What does a binder meet when it settles on this protein? The target is a YraN family protein from Bifidobacterium, and the surface being covered is built mostly around one helix. Along that helix run two kinds of ground: oily side chains and a set of positively charged arginines. Strand and loop residues border it. The binder is a minibinder of 81 residues, and it lays two of its helices across this surface.

Target sequence: MSFSSESSESSDGFRAAIRRDPNRPGADAPADGAGASTSPGTGFADPRLGRRDLGILGESLACDLLVDRGWRVIERNWRSRHGELDIIALDDDGYLVFVEVKTRRSTRFGTPAEAVTPRKQRHLRLASCEWLAEGRLGRTHHHGIRFDVMSITVSGGLPRATLLRGAF

Starting binder sequence: GIEEYRAQKRVLYAQIMNVHDRFMAEINRPIDQGDPDARARKKARLVELADQWAALDEQYEAVHAQLRALLAALGLPPEDD

In silico complex, binder last:
């Protein structure tokens, strides 16, 4: 996605990248259509991207989108013996949220499966417990814990993100 | 047989969910402001619950592996988890 000011539709793809939860009063959508701190669409069109690089860009986009919504990212890519936590954040309502990022190119099998497998769910829950047990949240208060999925689909080099709140 | 392994997995899954519920209850329990060791004790309880969970998950995976091996030996389709 390009953020050069004169281009036609590139800014719409950027702004349409995240769905708002109608039950969560949030700040108004940013008036700034040109990604203020980063250019999340940059690099997704590179034909040399492997699957690993696509995932790295997807995680970066996910973090930028969450921060733009007023979430506070606490930690990224935390590893335990039982799994890896992609993004750990406080949402704007004070919930501690573990966000799993799933990034793929648009392919012939249509919309990607949003479901995290039962095995992956168990491992993510165990990893989140290990993270919490290490005291890494510190003295920060939270109202509860939630597991979200950020599904990112790249079509024509443009990312589209959907946040599935409470996915499991 | 097959149904015995499935029953074992259901029991272990219920135990895992019980530990999960106890972990979440401990996370949400307020810190006793009058106890200078409250955070350390909360951490110790969470570590113990995480260890219990890990042990149960290991047992679940072992039973699942036995079920998959039995299905393969019988020429039946594998089960997902």

How does the starting design use that ground? On the oily side, the binder's Phe23 and Ile27, from helix 1, lie against the target's Leu132, and Phe23 also reaches Cys129. The binder's Met24 touches the target's Ile145. On the charged side, the binder's Asp57 and Glu61, from helix 2, and Asp81, from a loop, form salt bridges with the target's Arg122; Glu61 also pairs with Arg119. Between the two, the binder's Trp53 rests on the target's Arg125, Leu126 and Cys129.

One caution before we begin: the structures are models and the outcomes are computed estimates of how good each interface looks, with no laboratory measurement behind them. Each trial is compared with the running best, which at first is the starting design.

What happens if we trim an aromatic and remove a charge together, Phe23 to Leu and Arg39 to Tyr? The double mutant ranks lower, so the starting design stays the running best. Leu23 still touches the target's Cys129 but loses Leu132. Arg39, on helix 2, had sat against the target's Arg139, an awkward pairing of like charges, yet Tyr39 makes only slight contact there. The whole pose also shifts, so the loss can't be pinned on either mutation; the smaller side chain at 23 may be part of it.

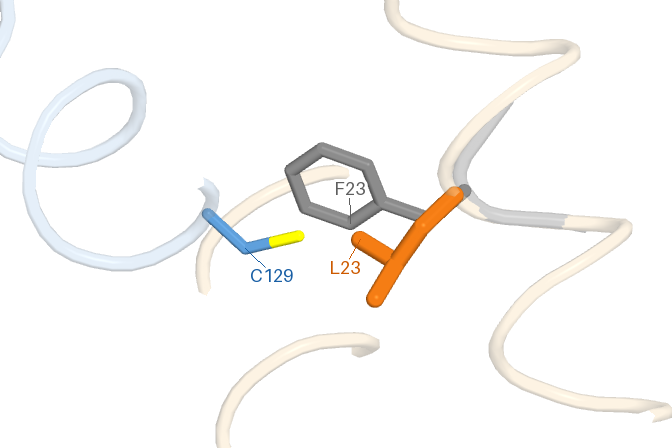
Phe23 to Leu beside the target's Cys129, with the old side chain in gray, the new one in orange and the target in blue. These views use one predicted model apiece and draw its polar contacts as dashes; the discussion ignores those that don't recur across predictions.

Now the loop near the binder's end: does Asp81 need its charge, or will Gln do? Asp81 to Gln is predicted to bind more weakly, and it is not carried forward. Asp81 formed a salt bridge with the target's Arg122. Gln is similar in shape but neutral, so losing that charge pairing is a plausible reason. The model doesn't place Gln81 reliably, so its new contacts can't be described.

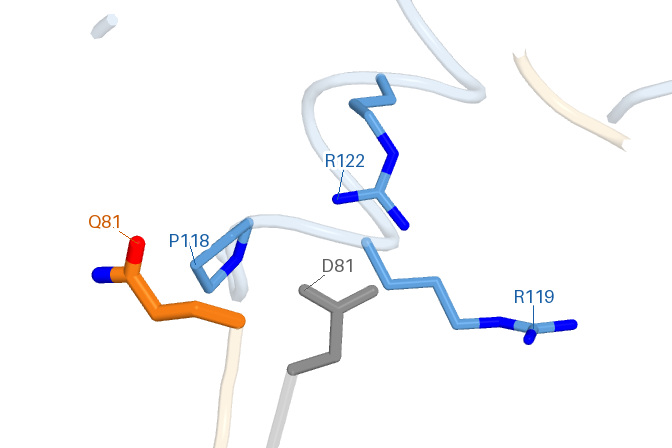
Asp81 to Gln, near the target's Pro118, Arg119 and Arg122.

Suppose we keep the negative charge at 57 but lengthen it, and put a positive charge nearby: Asp57 to Glu with Tyr60 to Arg. How does the pair fare? It is a far poorer predicted binder, and the running best is unchanged. Both positions are on helix 2 and both met the target's Arg122, Asp57 through a salt bridge and Tyr60 by lying against it. A new arginine facing an arginine could well repel it, but the two mutations came together and neither new side chain is placed with confidence.

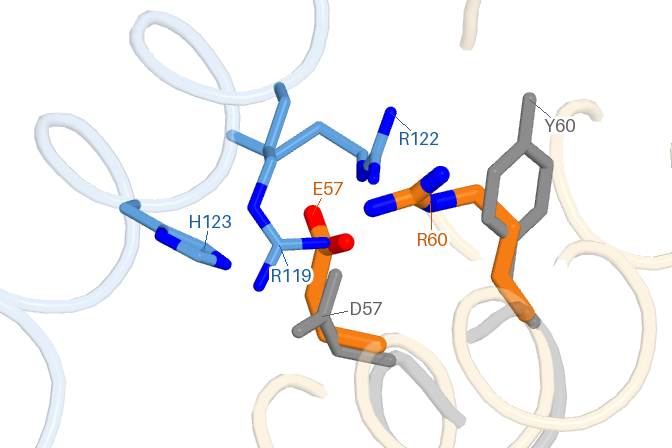
Asp57 to Glu and Tyr60 to Arg, near the target's Arg119, Arg122 and His123.

Back to helix 1: what if Phe23 becomes polar, Phe23 to Asn? This single mutation is predicted to be very harmful, and it is dropped. Phe23 had covered the target's Cys129 and Leu132. Asn is smaller and polar, a poor match for an oily patch, which probably accounts for the drop. Its exact position in the model is uncertain.

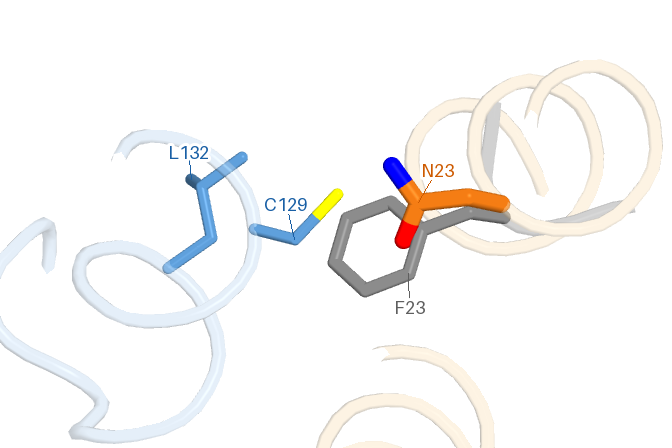
Phe23 to Asn, near the target's Cys129 and Leu132.

Can the binder cover more of the surface if two modest residues grow larger and oilier, His20 to Phe on helix 1 and Ala50 to Ile on helix 2? The double mutant ranks far higher and becomes the running best. His20 had no lasting contact with the target; Phe20 now lies against Arg125, Cys129 and Phe147. Ala50 had only grazed Leu126; Ile50 now rests on Cys129 and Glu130. The pose shifts too, bringing the binder's Tyr13 onto the target's Arg122 and Met17 onto Arg125. Added oily surface is a reasonable explanation, but the trial doesn't divide the credit between the two.

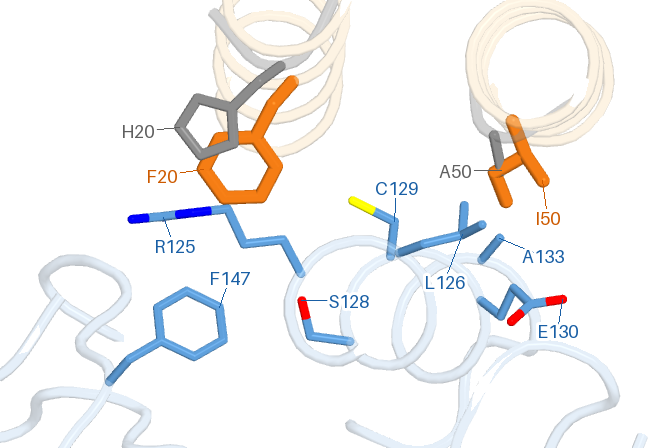
His20 to Phe and Ala50 to Ile, among the target's Arg125, Leu126, Ser128, Cys129, Glu130, Ala133 and Phe147.

If larger oily groups can be tried there, why not at the charged edge, with Glu61 to Phe? The answer is a far lower rank, and Glu61 stays. On helix 2, Glu61 formed salt bridges with the target's Arg119 and Arg122. Phe61 still lies against Arg119, but it has no charge to offer either arginine, the likeliest reason for the fall. The hydrogen bond from the binder's Asp57 to the target's His123 also disappears.

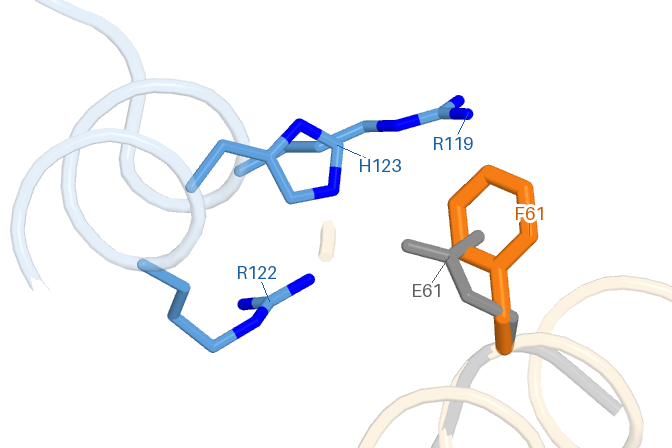
Glu61 to Phe, near the target's Arg119, Arg122 and His123.

How exact must the fit at position 50 be? Take Ile50 to Val, one carbon shorter. It ranks about level with the running best, which keeps Ile50. Val50 still touches the target's Cys129 and Glu130, so the oily contact seems to tolerate a slightly smaller side chain. The binder's Met17 loses its contact with Arg125, with no clear cost in the prediction.

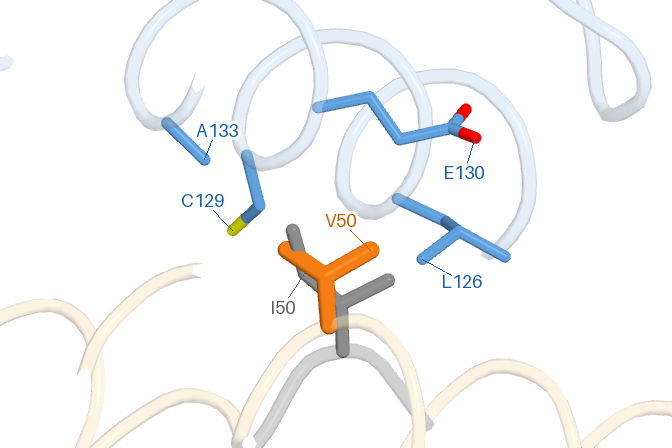
Ile50 to Val, near the target's Leu126, Cys129, Glu130 and Ala133.

Further along helix 1, can an aromatic ring do more than a branched aliphatic chain? Ile27 to Tyr is a better predicted binder, and Tyr27 is carried forward. In the running best, Ile27 made only light contact with the target's Leu132 and His142. Tyr27 lies firmly against both and adds a hydrogen bond to His142. The larger, flat ring probably helps to cover this spot; how much the hydrogen bond adds is still open.

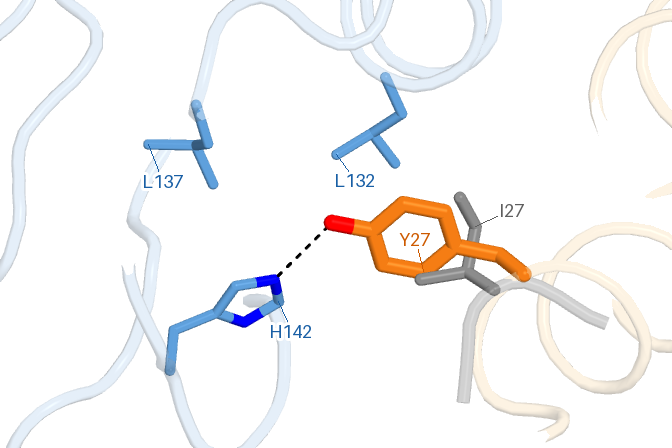
Ile27 to Tyr, near the target's Leu132, Leu137 and His142.

Would a smaller, more polar ring serve as well, Tyr27 to His? It is predicted to be harmless, close to the running best but not replacing it. His27 keeps its contact with the target's Leu132 and its hydrogen bond to His142, though it no longer lies against His142. A ring of either kind seems acceptable here.

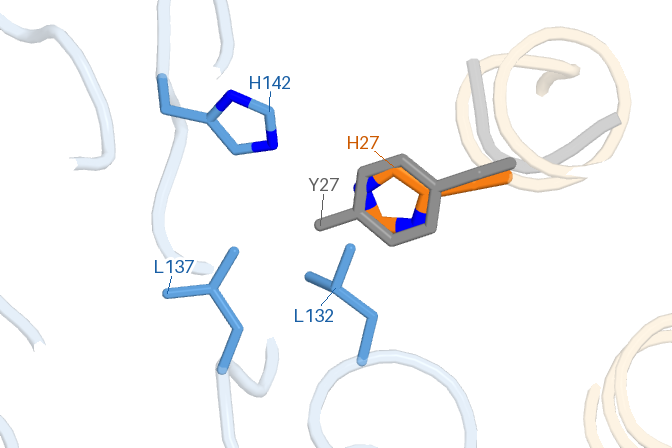
Tyr27 to His, near the target's Leu132, Leu137 and His142.

Which matters more at position 57, the charge or the amount of contact? Asp57 to Phe puts the question plainly, and the mutant is predicted to bind more weakly. Asp57 had a salt bridge with the target's Arg122 and a hydrogen bond to His123. Phe57 touches more residues, lying against Arg122, His123 and Leu126, yet it gives up both polar links. The extra oily contact apparently doesn't repay the lost charge, so Asp57 stays.

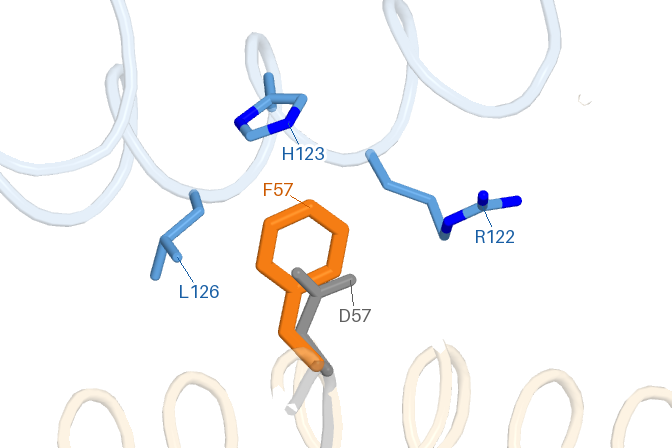
Asp57 to Phe, near the target's Arg122, His123 and Leu126.

What if Tyr27 loses only its hydroxyl while a charge is reversed elsewhere, Tyr27 to Phe with Arg39 to Glu? The pair ranks about the same as the running best, which is kept. Phe27 still covers the target's Leu132 but loses its contact and hydrogen bond with His142. Arg39 had sat near the target's Arg139, like charge facing like; Glu39 removes that clash but finds no lasting partner. Small effects could be cancelling, so neither change can be called neutral from this trial alone.

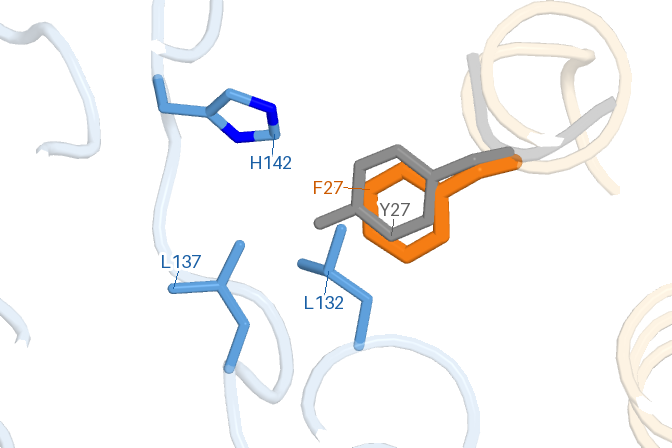
Tyr27 to Phe, near the target's Leu132, Leu137 and His142.

In the middle of helix 2 sits a large aromatic, Trp53. Is there anything to gain from a smaller one with a hydroxyl, Trp53 to Tyr? Yes: it ranks higher, and Tyr53 joins the running best. Trp53 lay against the target's Arg125, Leu126 and Cys129. Tyr53 gives up Cys129 but gains Arg122, both by lying against it and through a hydrogen bond from its side chain to the Arg122 backbone. A ring that also carries a polar group may suit this mixed ground better.

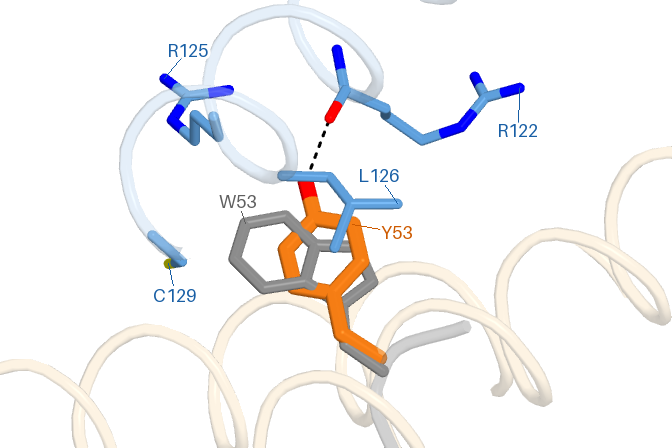
Trp53 to Tyr, near the target's Arg122, Arg125, Leu126 and Cys129.

Could two new arginines find partners here, Met24 to Arg and Asp57 to Arg? This pair is predicted to bind far more weakly, and it is not kept. Met24, on helix 1, had covered the target's Leu132 and Ile145; Arg24 instead sits near Arg125, which has the same charge. Arg57 keeps a hydrogen bond to His123 but loses the salt bridge with Arg122. The binder's Ala54 also loses touch with the target's His82. Adding positive charge to a positive surface is the likely trouble, though the two shares can't be separated.

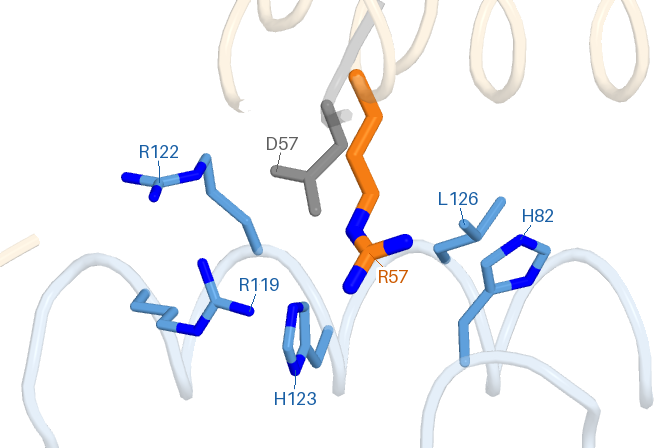
Asp57 to Arg, near the target's His82, Arg119, Arg122, His123 and Leu126.

Does Tyr60 need its hydroxyl? Tyr60 to Phe is predicted to be harmless, neither gaining nor losing much, and Tyr60 remains. Both side chains lie against the target's Arg122. The aromatic ring seems to be enough for that contact.

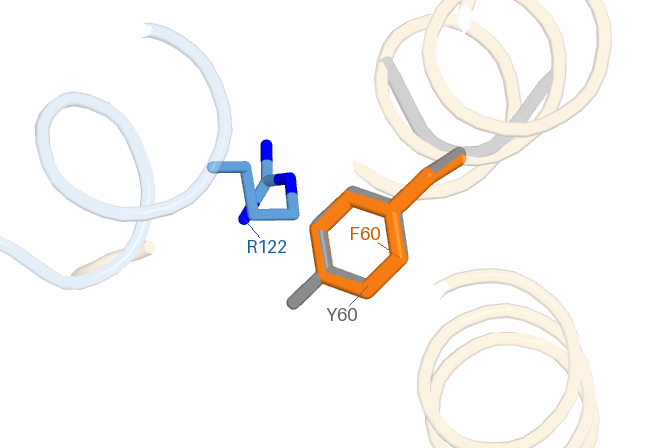
Tyr60 to Phe, near the target's Arg122.

And Tyr27 to Phe, this time on its own? It ranks about level with the running best, so Tyr27 stays. Phe27 keeps the target's Leu132 and picks up Leu137, while the contact and hydrogen bond with His142 are lost. The ring's contact with Leu132 seems to matter more than that hydrogen bond.

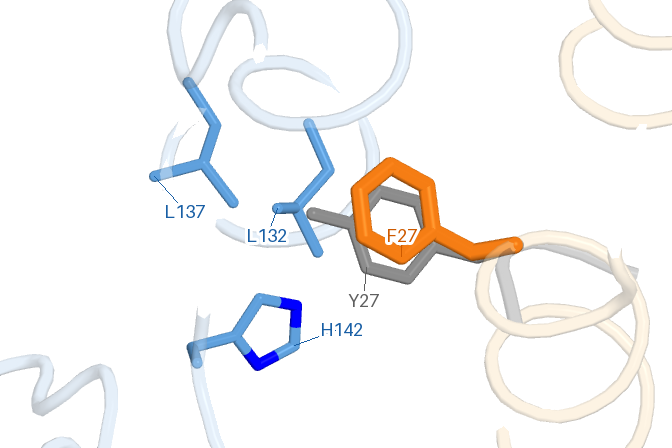
Tyr27 to Phe, near the target's Leu132, Leu137 and His142.

Where does this leave us? The overall best is the starting design with Phe20, Ile50, Tyr27 and Tyr53, and it ranks far higher than the start.

Final binder sequence: GIEEYRAQKRVLYAQIMNVFDRFMAEYNRPIDQGDPDARARKKARLVELIDQYAALDEQYEAVHAQLRALLAALGLPPEDD

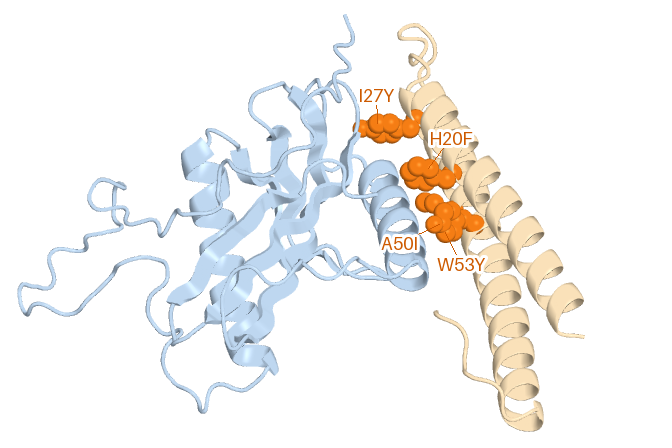
The whole final complex, with the target in pale blue, the binder in pale orange and the side chains that differ from the start shown as orange spheres.

So what does this target want from a binder? For the oily ground around the target's Cys129, Leu132 and Phe147, the predictions favor sizeable oily or aromatic side chains. Position 23 favors Phe: Asn is strongly disfavored, and Leu did worse, though only alongside another mutation. Phe20 and an aliphatic residue at 50 are favored as a pair; Ile and Val look interchangeable at 50. Position 27 favors a ring, whether Tyr, His or Phe, over Ile.

For the arginines, the predictions favor negative charge. Glu61 faces Arg119 and Arg122, and Asp57 faces Arg122; swapping either for Phe is disfavored even though Phe still makes contact. Asp81 helped in the starting design, but it has no listed contact in the final model, so its present value is less certain. Nearby, Tyr53 is favored over Trp, and an aromatic at 60 is enough, with or without a hydroxyl.

What should be avoided? Chiefly, polar groups where the surface is oily and oily replacements for the acids that meet arginines. New positive charges at 24, 57 or 60 also look unwise, although each was tried only in combination. Position 39 remains unsettled, because both of its mutations came with another change.